The binder in this run covers a patch of beta strands and neighbouring loops on a PepSY domain-containing protein from an unclassified Hyphomicrobium. The surface mixes nonpolar side chains with polar and charged ones, and the binder, a nanobody of 126 residues, meets it mainly through its CDR3 loop.

Target sequence: MHPLFKAFIVAGLAGVLPGPSAADTPSGLADLAGVKGRDGESELLARGYTFHHGAEAKNGKITVWWNGVTQSCVEVLTQDGRYAAITTAPVKECEGDPR

Starting nanobody: QVQLQESGGGLVQAGGSLTLSCAVSGLTDSLYAMGWFRQAPGKEREFVAAISWSGGSTYYTDSVKGRFTISRDNAKNTVFLQMNSLKPEDTAVYYCAAGSYFSAGLAGYEQVYLYWGQGTQVTVSS

All structures and binding outcomes here are computed estimates, and none has been measured. Each candidate makes one substitution in the parent sequence, the best design up to that point. Residues are numbered sequentially along each chain, not by an antibody scheme.

## Tyrosine 109 to aspartate

The nanobody's Tyr109, in CDR3, rests against Gly19, Pro20, Leu77 and Ala85 of the target. What is the net effect on binding of aspartate here?

Prediction: A large net loss.

The nanobody shifts, and Asp109 only grazes the target's Leu77. A short, charged side chain is probably a poor cover for this nonpolar patch.

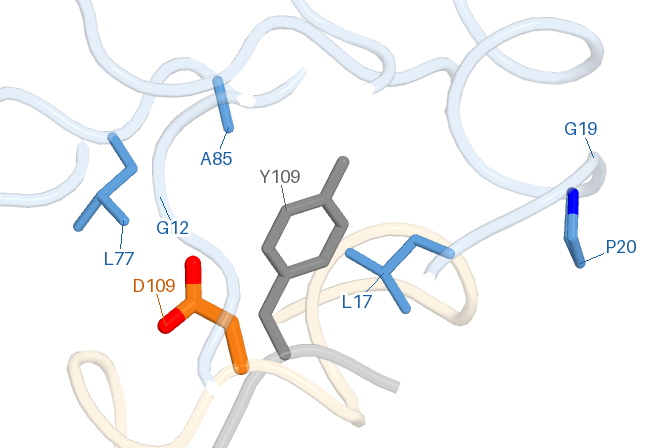
Tyrosine 109 to aspartate near the target's Gly19, Pro20, Leu77 and Ala85, with the old side chain gray, the new one orange and target residues blue. Each close-up shows one of several predicted models, with close polar atoms joined by dashes; some don't hold up in repeat predictions, and the text doesn't count them.

## Valine 112 to tyrosine

Val112 of CDR3 sits against the target's Ile62. Would tyrosine help or hurt the interaction?

Prediction: It would hurt badly.

No reliable bound arrangement emerges. A space that suits a compact valine may be too tight for an aromatic ring.

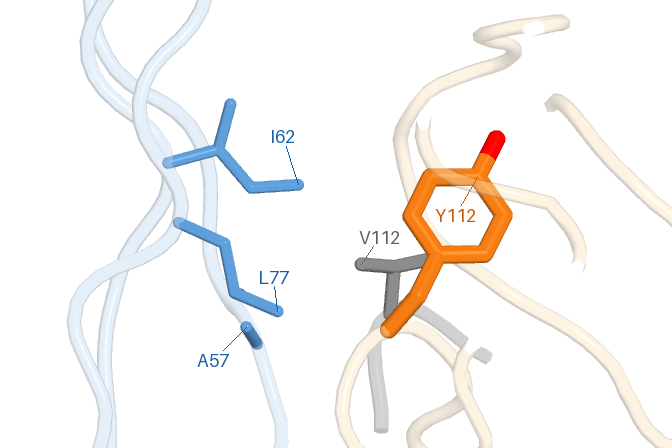
Valine 112 to tyrosine, with the target's Ala57, Ile62 and Leu77.

## Glutamine 111 to phenylalanine

CDR3's Gln111 makes a backbone-to-backbone hydrogen bond with the target's Lys58, and both touches and hydrogen-bonds to the target's Gln79. Would you expect phenylalanine to destabilise the complex?

Prediction: Yes, most likely severely.

The model cannot place this candidate with confidence. A broad, rigid ring plausibly fits poorly here and disturbs the backbone pairing.

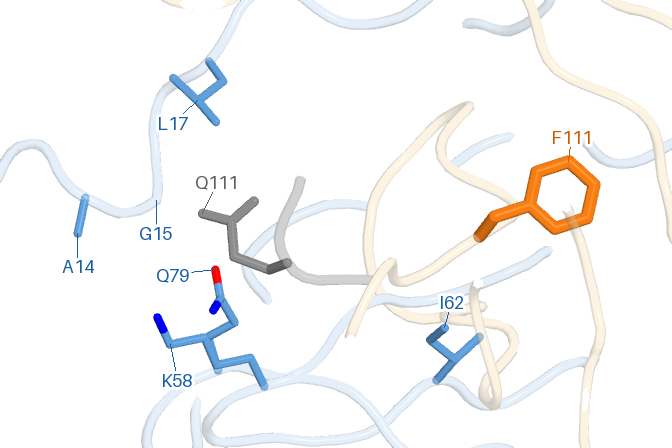
Glutamine 111 to phenylalanine, laid onto the parent's pose, with the target's Lys58, Ile62 and Gln79.

## Tyrosine 109 to tryptophan

Tryptophan offers a larger aromatic surface where the nanobody's Tyr109 meets the target's Gly19, Pro20, Leu77 and Ala85. What is the net effect on binding?

Prediction: A large net loss.

The docking becomes uncertain. Aromatic character alone is evidently not enough, and the fused rings may exceed the room available.

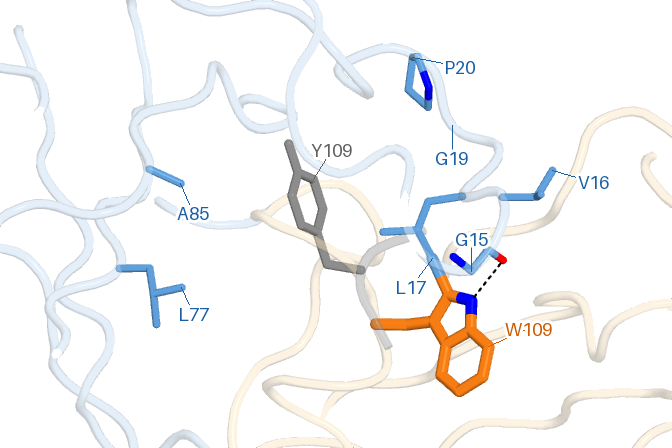
Tyrosine 109 to tryptophan, with the target's Gly19, Pro20, Leu77 and Ala85.

## Serine 103 to arginine

Ser103 of CDR3 hydrogen-bonds to the target's Glu75 through both backbone and side chain, and touches the target's Ala89. Would arginine help or hurt?

Prediction: It would hurt a great deal.

Arg103 lies against the target's Glu75 and forms a salt bridge with its Glu93, but the pose moves and the hydrogen bonds to Glu75 disappear. The new charge pairing apparently cannot replace serine's close fit.

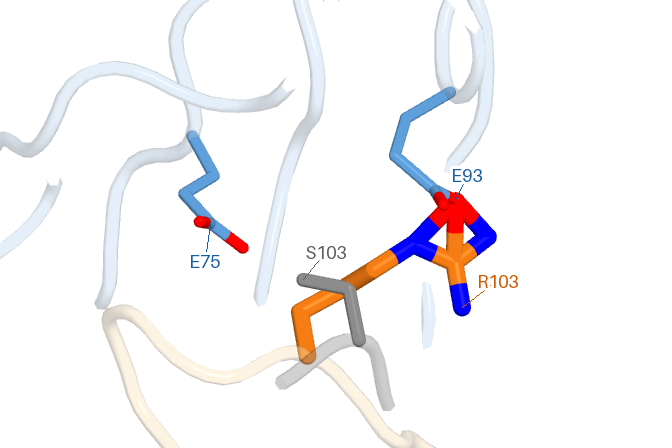
Serine 103 to arginine, with the parent laid onto the new pose, beside the target's Glu75 and Glu93.

## Leucine 106 to arginine

CDR3's Leu106 nestles among the target's Ile62, Glu75 and Leu77. Would you expect arginine to destabilise the complex?

Prediction: Yes, the complex is likely much less stable.

No dependable pose is found. Despite the nearby glutamate, arginine probably forces a charge between nonpolar side chains that leucine matches well.

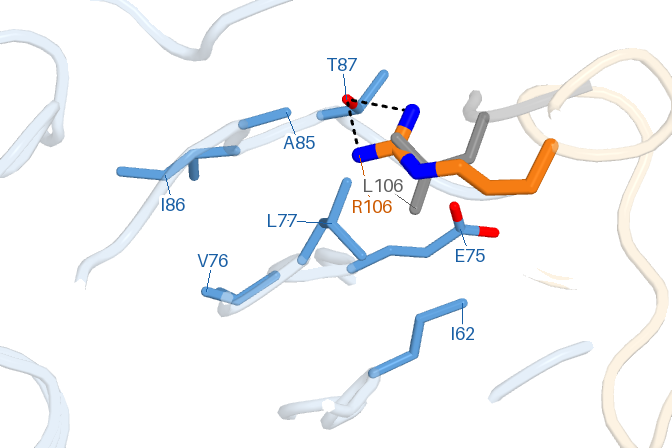
Leucine 106 to arginine, with the target's Ile62, Glu75 and Leu77.

## Tyrosine 109 to asparagine

Asparagine puts a neutral amide where the nanobody's Tyr109 covers the target's Gly19, Pro20, Leu77 and Ala85. What does that do to binding overall?

Prediction: A net loss.

In a shifted pose, Asn109 merely brushes the target's Pro18, Gly19 and Leu77. The loss is milder than with aspartate, suggesting that losing the ring is costly and adding a charge costs more.

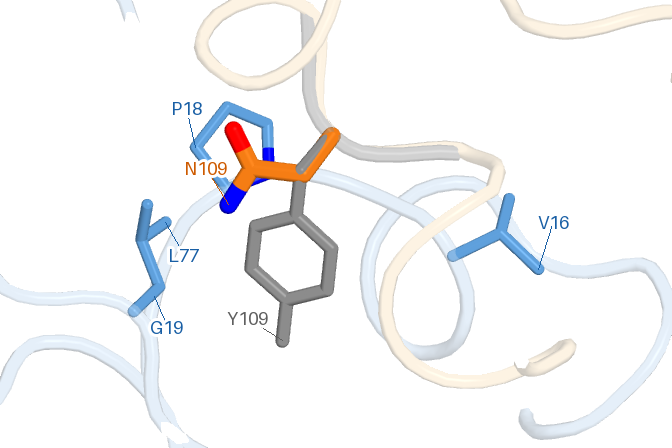
Tyrosine 109 to asparagine, with the parent laid onto the new pose, near the target's Pro18, Gly19 and Leu77.

## Leucine 114 to proline

Leu114 of CDR3 leans on the target's Glu56 and Ala57. Would proline help or hurt the interaction?

Prediction: It would hurt.

Pro114 keeps those neighbours, but the pose changes and the nanobody's Gln111 loses its hydrogen bond to the target's Gln79. Proline restricts the backbone, which may explain an effect further along the loop.

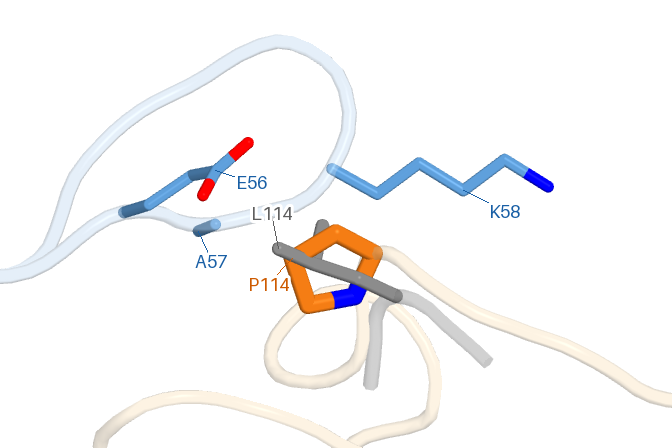
Leucine 114 to proline, with the target's Glu56, Ala57 and Lys58.

## Glycine 105 to threonine

CDR3's Gly105 makes only glancing contact with the target's Pro20, Glu75 and Thr87. Would you expect threonine to destabilise the complex?

Prediction: No, stability likely stays about the same.

With a shift in pose, Thr105 contacts the target's Asp24 and Thr87 and hydrogen-bonds to its Glu75 and Thr87. These additions bring no clear benefit, perhaps because polar groups must shed water to make them. The parent keeps glycine.

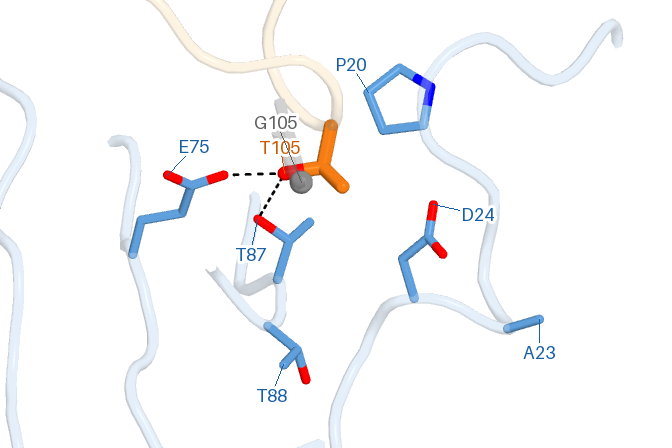
Glycine 105 to threonine, with the target's Asp24, Glu75 and Thr87.

## Leucine 114 to phenylalanine

Phenylalanine enlarges the nanobody's Leu114, which lies on the target's Glu56 and Ala57. What is the net effect on binding?

Prediction: A net loss.

Phe114 touches the same residues from an altered pose. The contacts do not explain the loss, though a flat ring may sit less comfortably than a branched chain.

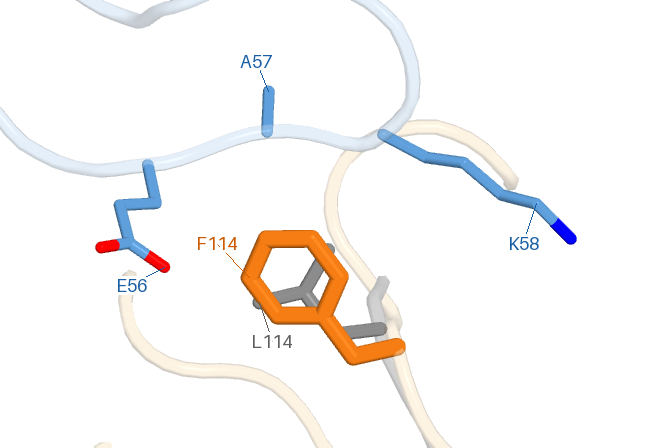
Leucine 114 to phenylalanine, with the target's Glu56, Ala57 and Lys58.

## Leucine 114 to alanine

Alanine trims the nanobody's Leu114, beside the target's Glu56 and Ala57, to a methyl group. Would that help or hurt?

Prediction: It would hurt badly.

The model settles on no trustworthy pose. Together with proline and phenylalanine, this suggests that the position needs both leucine's reach and its shape.

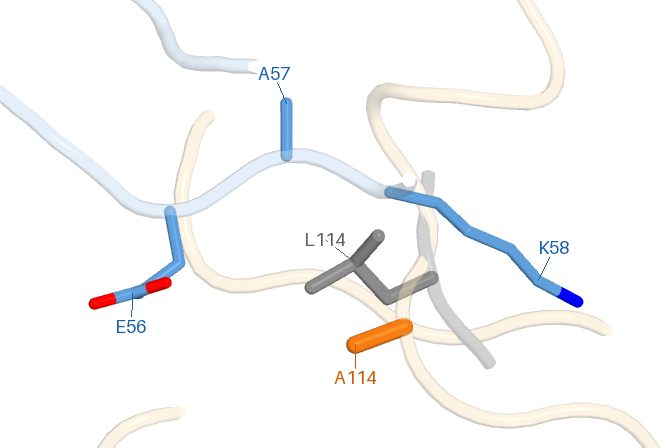
Leucine 114 to alanine, with the target's Glu56, Ala57 and Lys58.

## Phenylalanine 102 to tyrosine

Phe102 of CDR3 only skims the target's Ile62, Glu75 and Glu93. Would you expect tyrosine to destabilise the complex?

Prediction: No, the complex is likely stabilised.

The pose shifts and Tyr102 has no consistent contact with the target, so its contacts do not explain the gain. The added hydroxyl may favor a different seating of the loop. This candidate becomes the parent sequence.

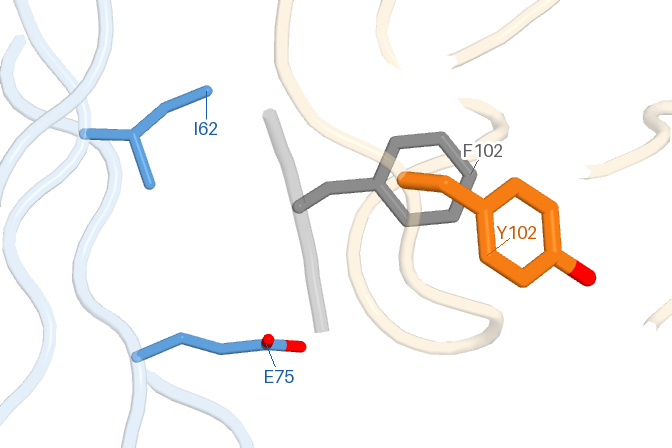
Phenylalanine 102 to tyrosine, with the target's Ile62 and Glu75.

## Tyrosine 109 to glutamate

In the new parent, the nanobody's Tyr109 rests on the target's Leu77 and Ala85. What is the net effect on binding of glutamate here?

Prediction: A large net loss.

No convincing complex emerges. Glutamate reaches further than aspartate, but presumably brings the same unwelcome charge to a nonpolar surface.

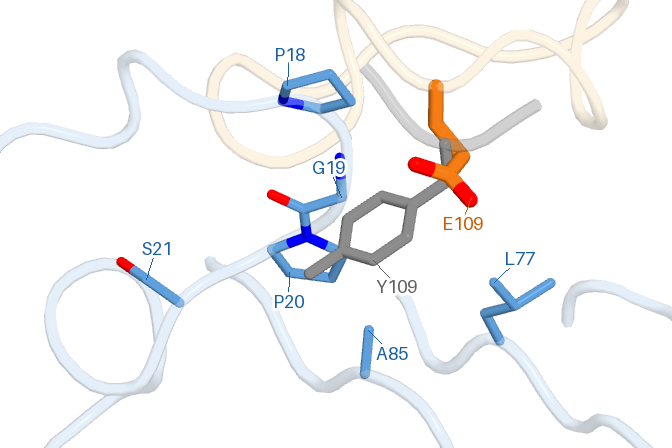
Tyrosine 109 to glutamate, with the target's Pro20, Leu77 and Ala85.

## Tyrosine 109 to phenylalanine

Phenylalanine removes the hydroxyl from the nanobody's Tyr109, which contacts the target's Leu77 and Ala85. Would that help or hurt?

Prediction: Neither, really.

Phe109 keeps both contacts and also meets the target's Pro20. The six-membered ring seems to be what matters, with the hydroxyl dispensable. Tyrosine stays in the parent.

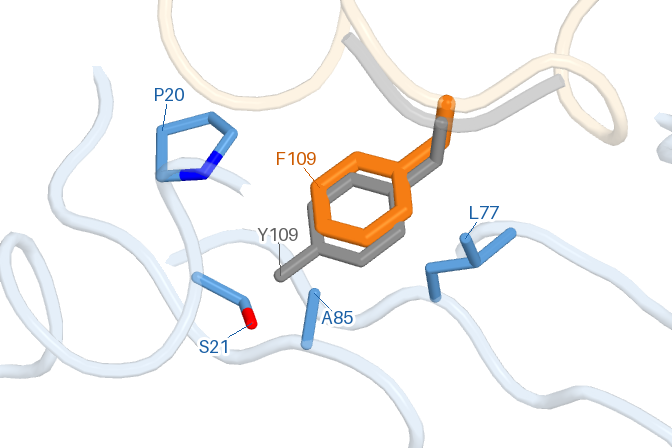
Tyrosine 109 to phenylalanine, with the target's Pro20, Leu77 and Ala85.

## Serine 100 to threonine

CDR3's Ser100 hydrogen-bonds to the backbone of the target's Glu56. Would you expect threonine to destabilise the complex?

Prediction: No, stability is likely about unchanged.

Thr100 lacks that bond and only lightly touches the target's Ala55 and Glu56, so the bond probably contributes little. Serine is retained.

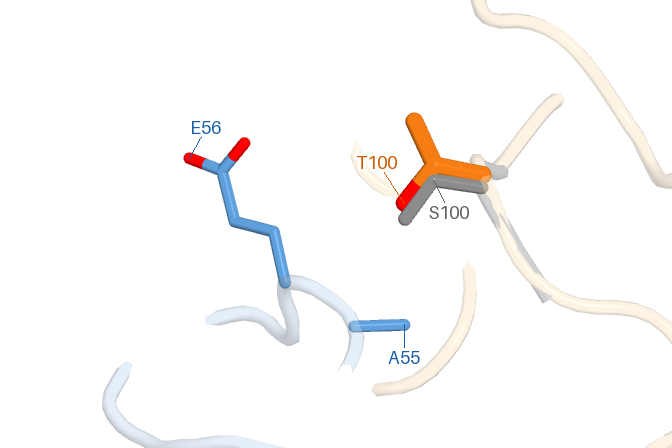
Serine 100 to threonine, with the target's Ala55 and Glu56.

## Glutamine 111 to methionine

The nanobody's Gln111 pairs with the backbone of the target's Lys58 and hydrogen-bonds to its Gln79. What is the net effect on binding of methionine here?

Prediction: Essentially no net effect.

The pose adjusts, and Met111 keeps the backbone pairing while lying against the target's Lys58, Leu77 and Gln79. Added packing may offset the lost hydrogen bond to Gln79, with the flexible chain fitting where phenylalanine apparently cannot. The parent is unchanged.

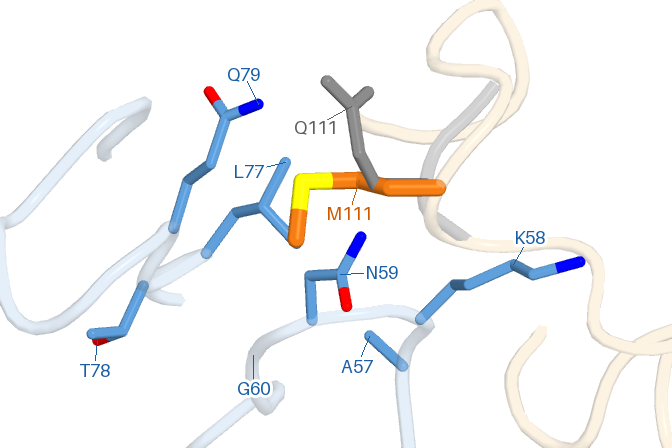
Glutamine 111 to methionine, with the target's Lys58, Leu77 and Gln79.

## Serine 103 to glycine

Glycine removes the side chain with which the nanobody's Ser103 hydrogen-bonds to the target's Glu75. Would that help or hurt?

Prediction: It would hurt.

Gly103 bonds to Glu75 through its backbone, and the pose moves. The nanobody's Val112 gains contact with the target's Leu77, but its Ser100 loses the bond to the target's Glu56, and its Tyr101 leaves the target's Ala55 and Ile62. Serine's small hydroxyl side chain likely helps position this whole stretch.

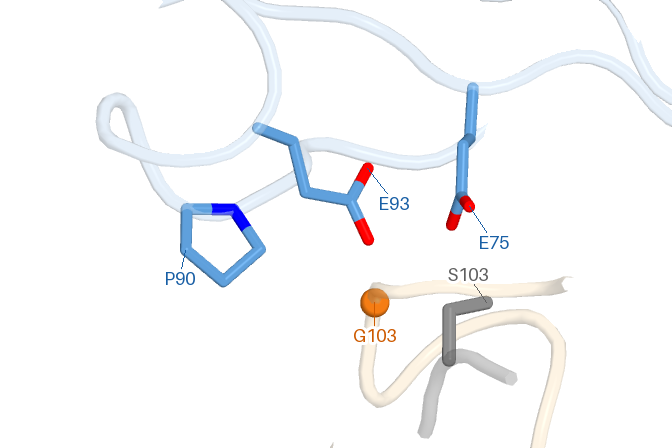
Serine 103 to glycine, with the target's Glu75, Pro90 and Glu93.

## Tyrosine 59 to alanine

Over in CDR2, Tyr59 touches the target's His2 and Pro20. Would you expect alanine to destabilise the complex?

Prediction: No, stability likely remains similar.

Ala59 makes no lasting contact with the target, which suggests that the ring's contacts are peripheral. The parent keeps tyrosine.

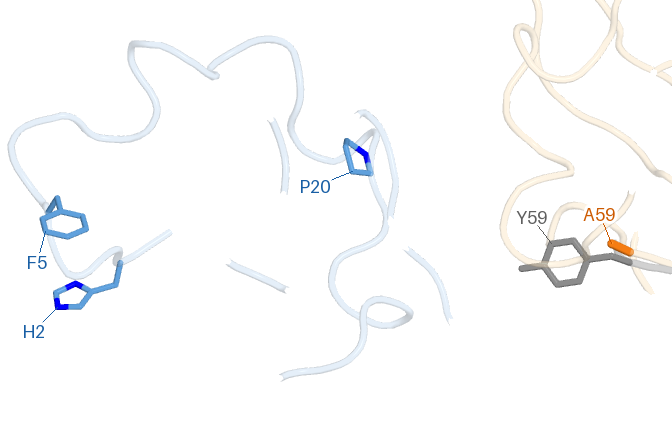
Tyrosine 59 to alanine, with the target's His2, Phe5 and Pro20.

## Glutamine 111 to threonine

Threonine shortens the nanobody's Gln111, which hydrogen-bonds to the target's Lys58 backbone and to its Gln79. What is the net effect on binding?

Prediction: A net gain.

Thr111 preserves both bonds and sits against both residues, while the nanobody's Val112 now reaches the target's Leu77. Compact, beta-branched threonine favors an extended backbone, which may suit the pairing and let the loop settle closer. The substitution is carried forward.

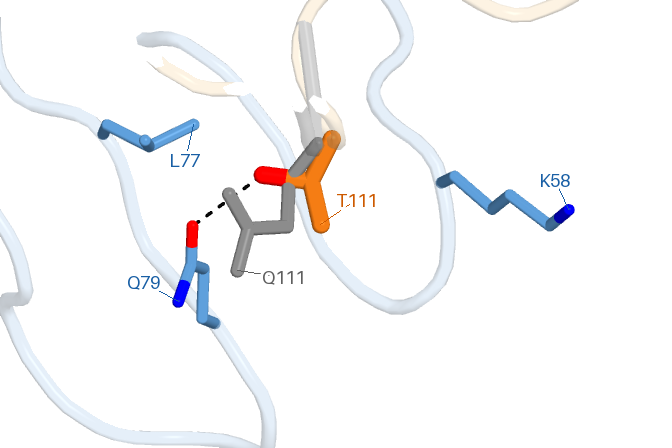
Glutamine 111 to threonine, with the target's Lys58, Leu77 and Gln79.

## The resulting design

The best design overall combines phenylalanine 102 to tyrosine with glutamine 111 to threonine. It is predicted to bind far better than the starting nanobody, and its interface is modelled with confidence.

Final nanobody: QVQLQESGGGLVQAGGSLTLSCAVSGLTDSLYAMGWFRQAPGKEREFVAAISWSGGSTYYTDSVKGRFTISRDNAKNTVFLQMNSLKPEDTAVYYCAAGSYYSAGLAGYETVYLYWGQGTQVTVSS

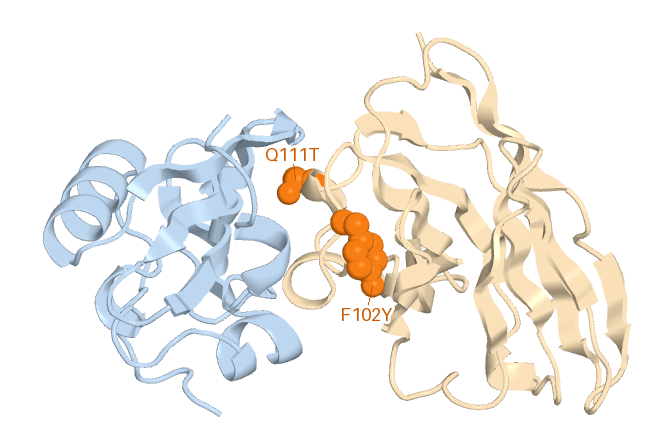
The whole final complex, with the target pale blue, the nanobody pale orange and the side chains that differ from the start as orange spheres.

## What this target wants

The predictions favor a closely fitted nonpolar CDR3 surface over the target's Ile62, Leu77 and Ala85. On the nanobody, that means leucine at 106, compact valine at 112, and tyrosine or phenylalanine at 109. Leucine is also the preferred residue at 114, against the target's Glu56, Ala57 and Lys58.

Around that core, they favor small hydroxyl side chains: the nanobody's Ser103 for the target's Glu75, and its Thr111 for the target's Gln79 and the backbone pairing with Lys58. Tyrosine is preferred to phenylalanine at 102, probably for an indirect reason. The nanobody's Tyr101 ends up spanning the target's Ala55, Ile62, Val64, Glu75 and Glu93, though no candidate tests its importance. Nanobody positions 59, 100 and 105 tolerate the substitutions tried.

The modelled outcomes argue against arginine at 103 or 106, acidic or small polar residues at 109, oversized rings at 109, 111, 112 or 114, and trimming 103 or 114. An extra salt bridge or hydrogen bond is no guarantee of a predicted gain, and the fit of the whole loop appears to matter more.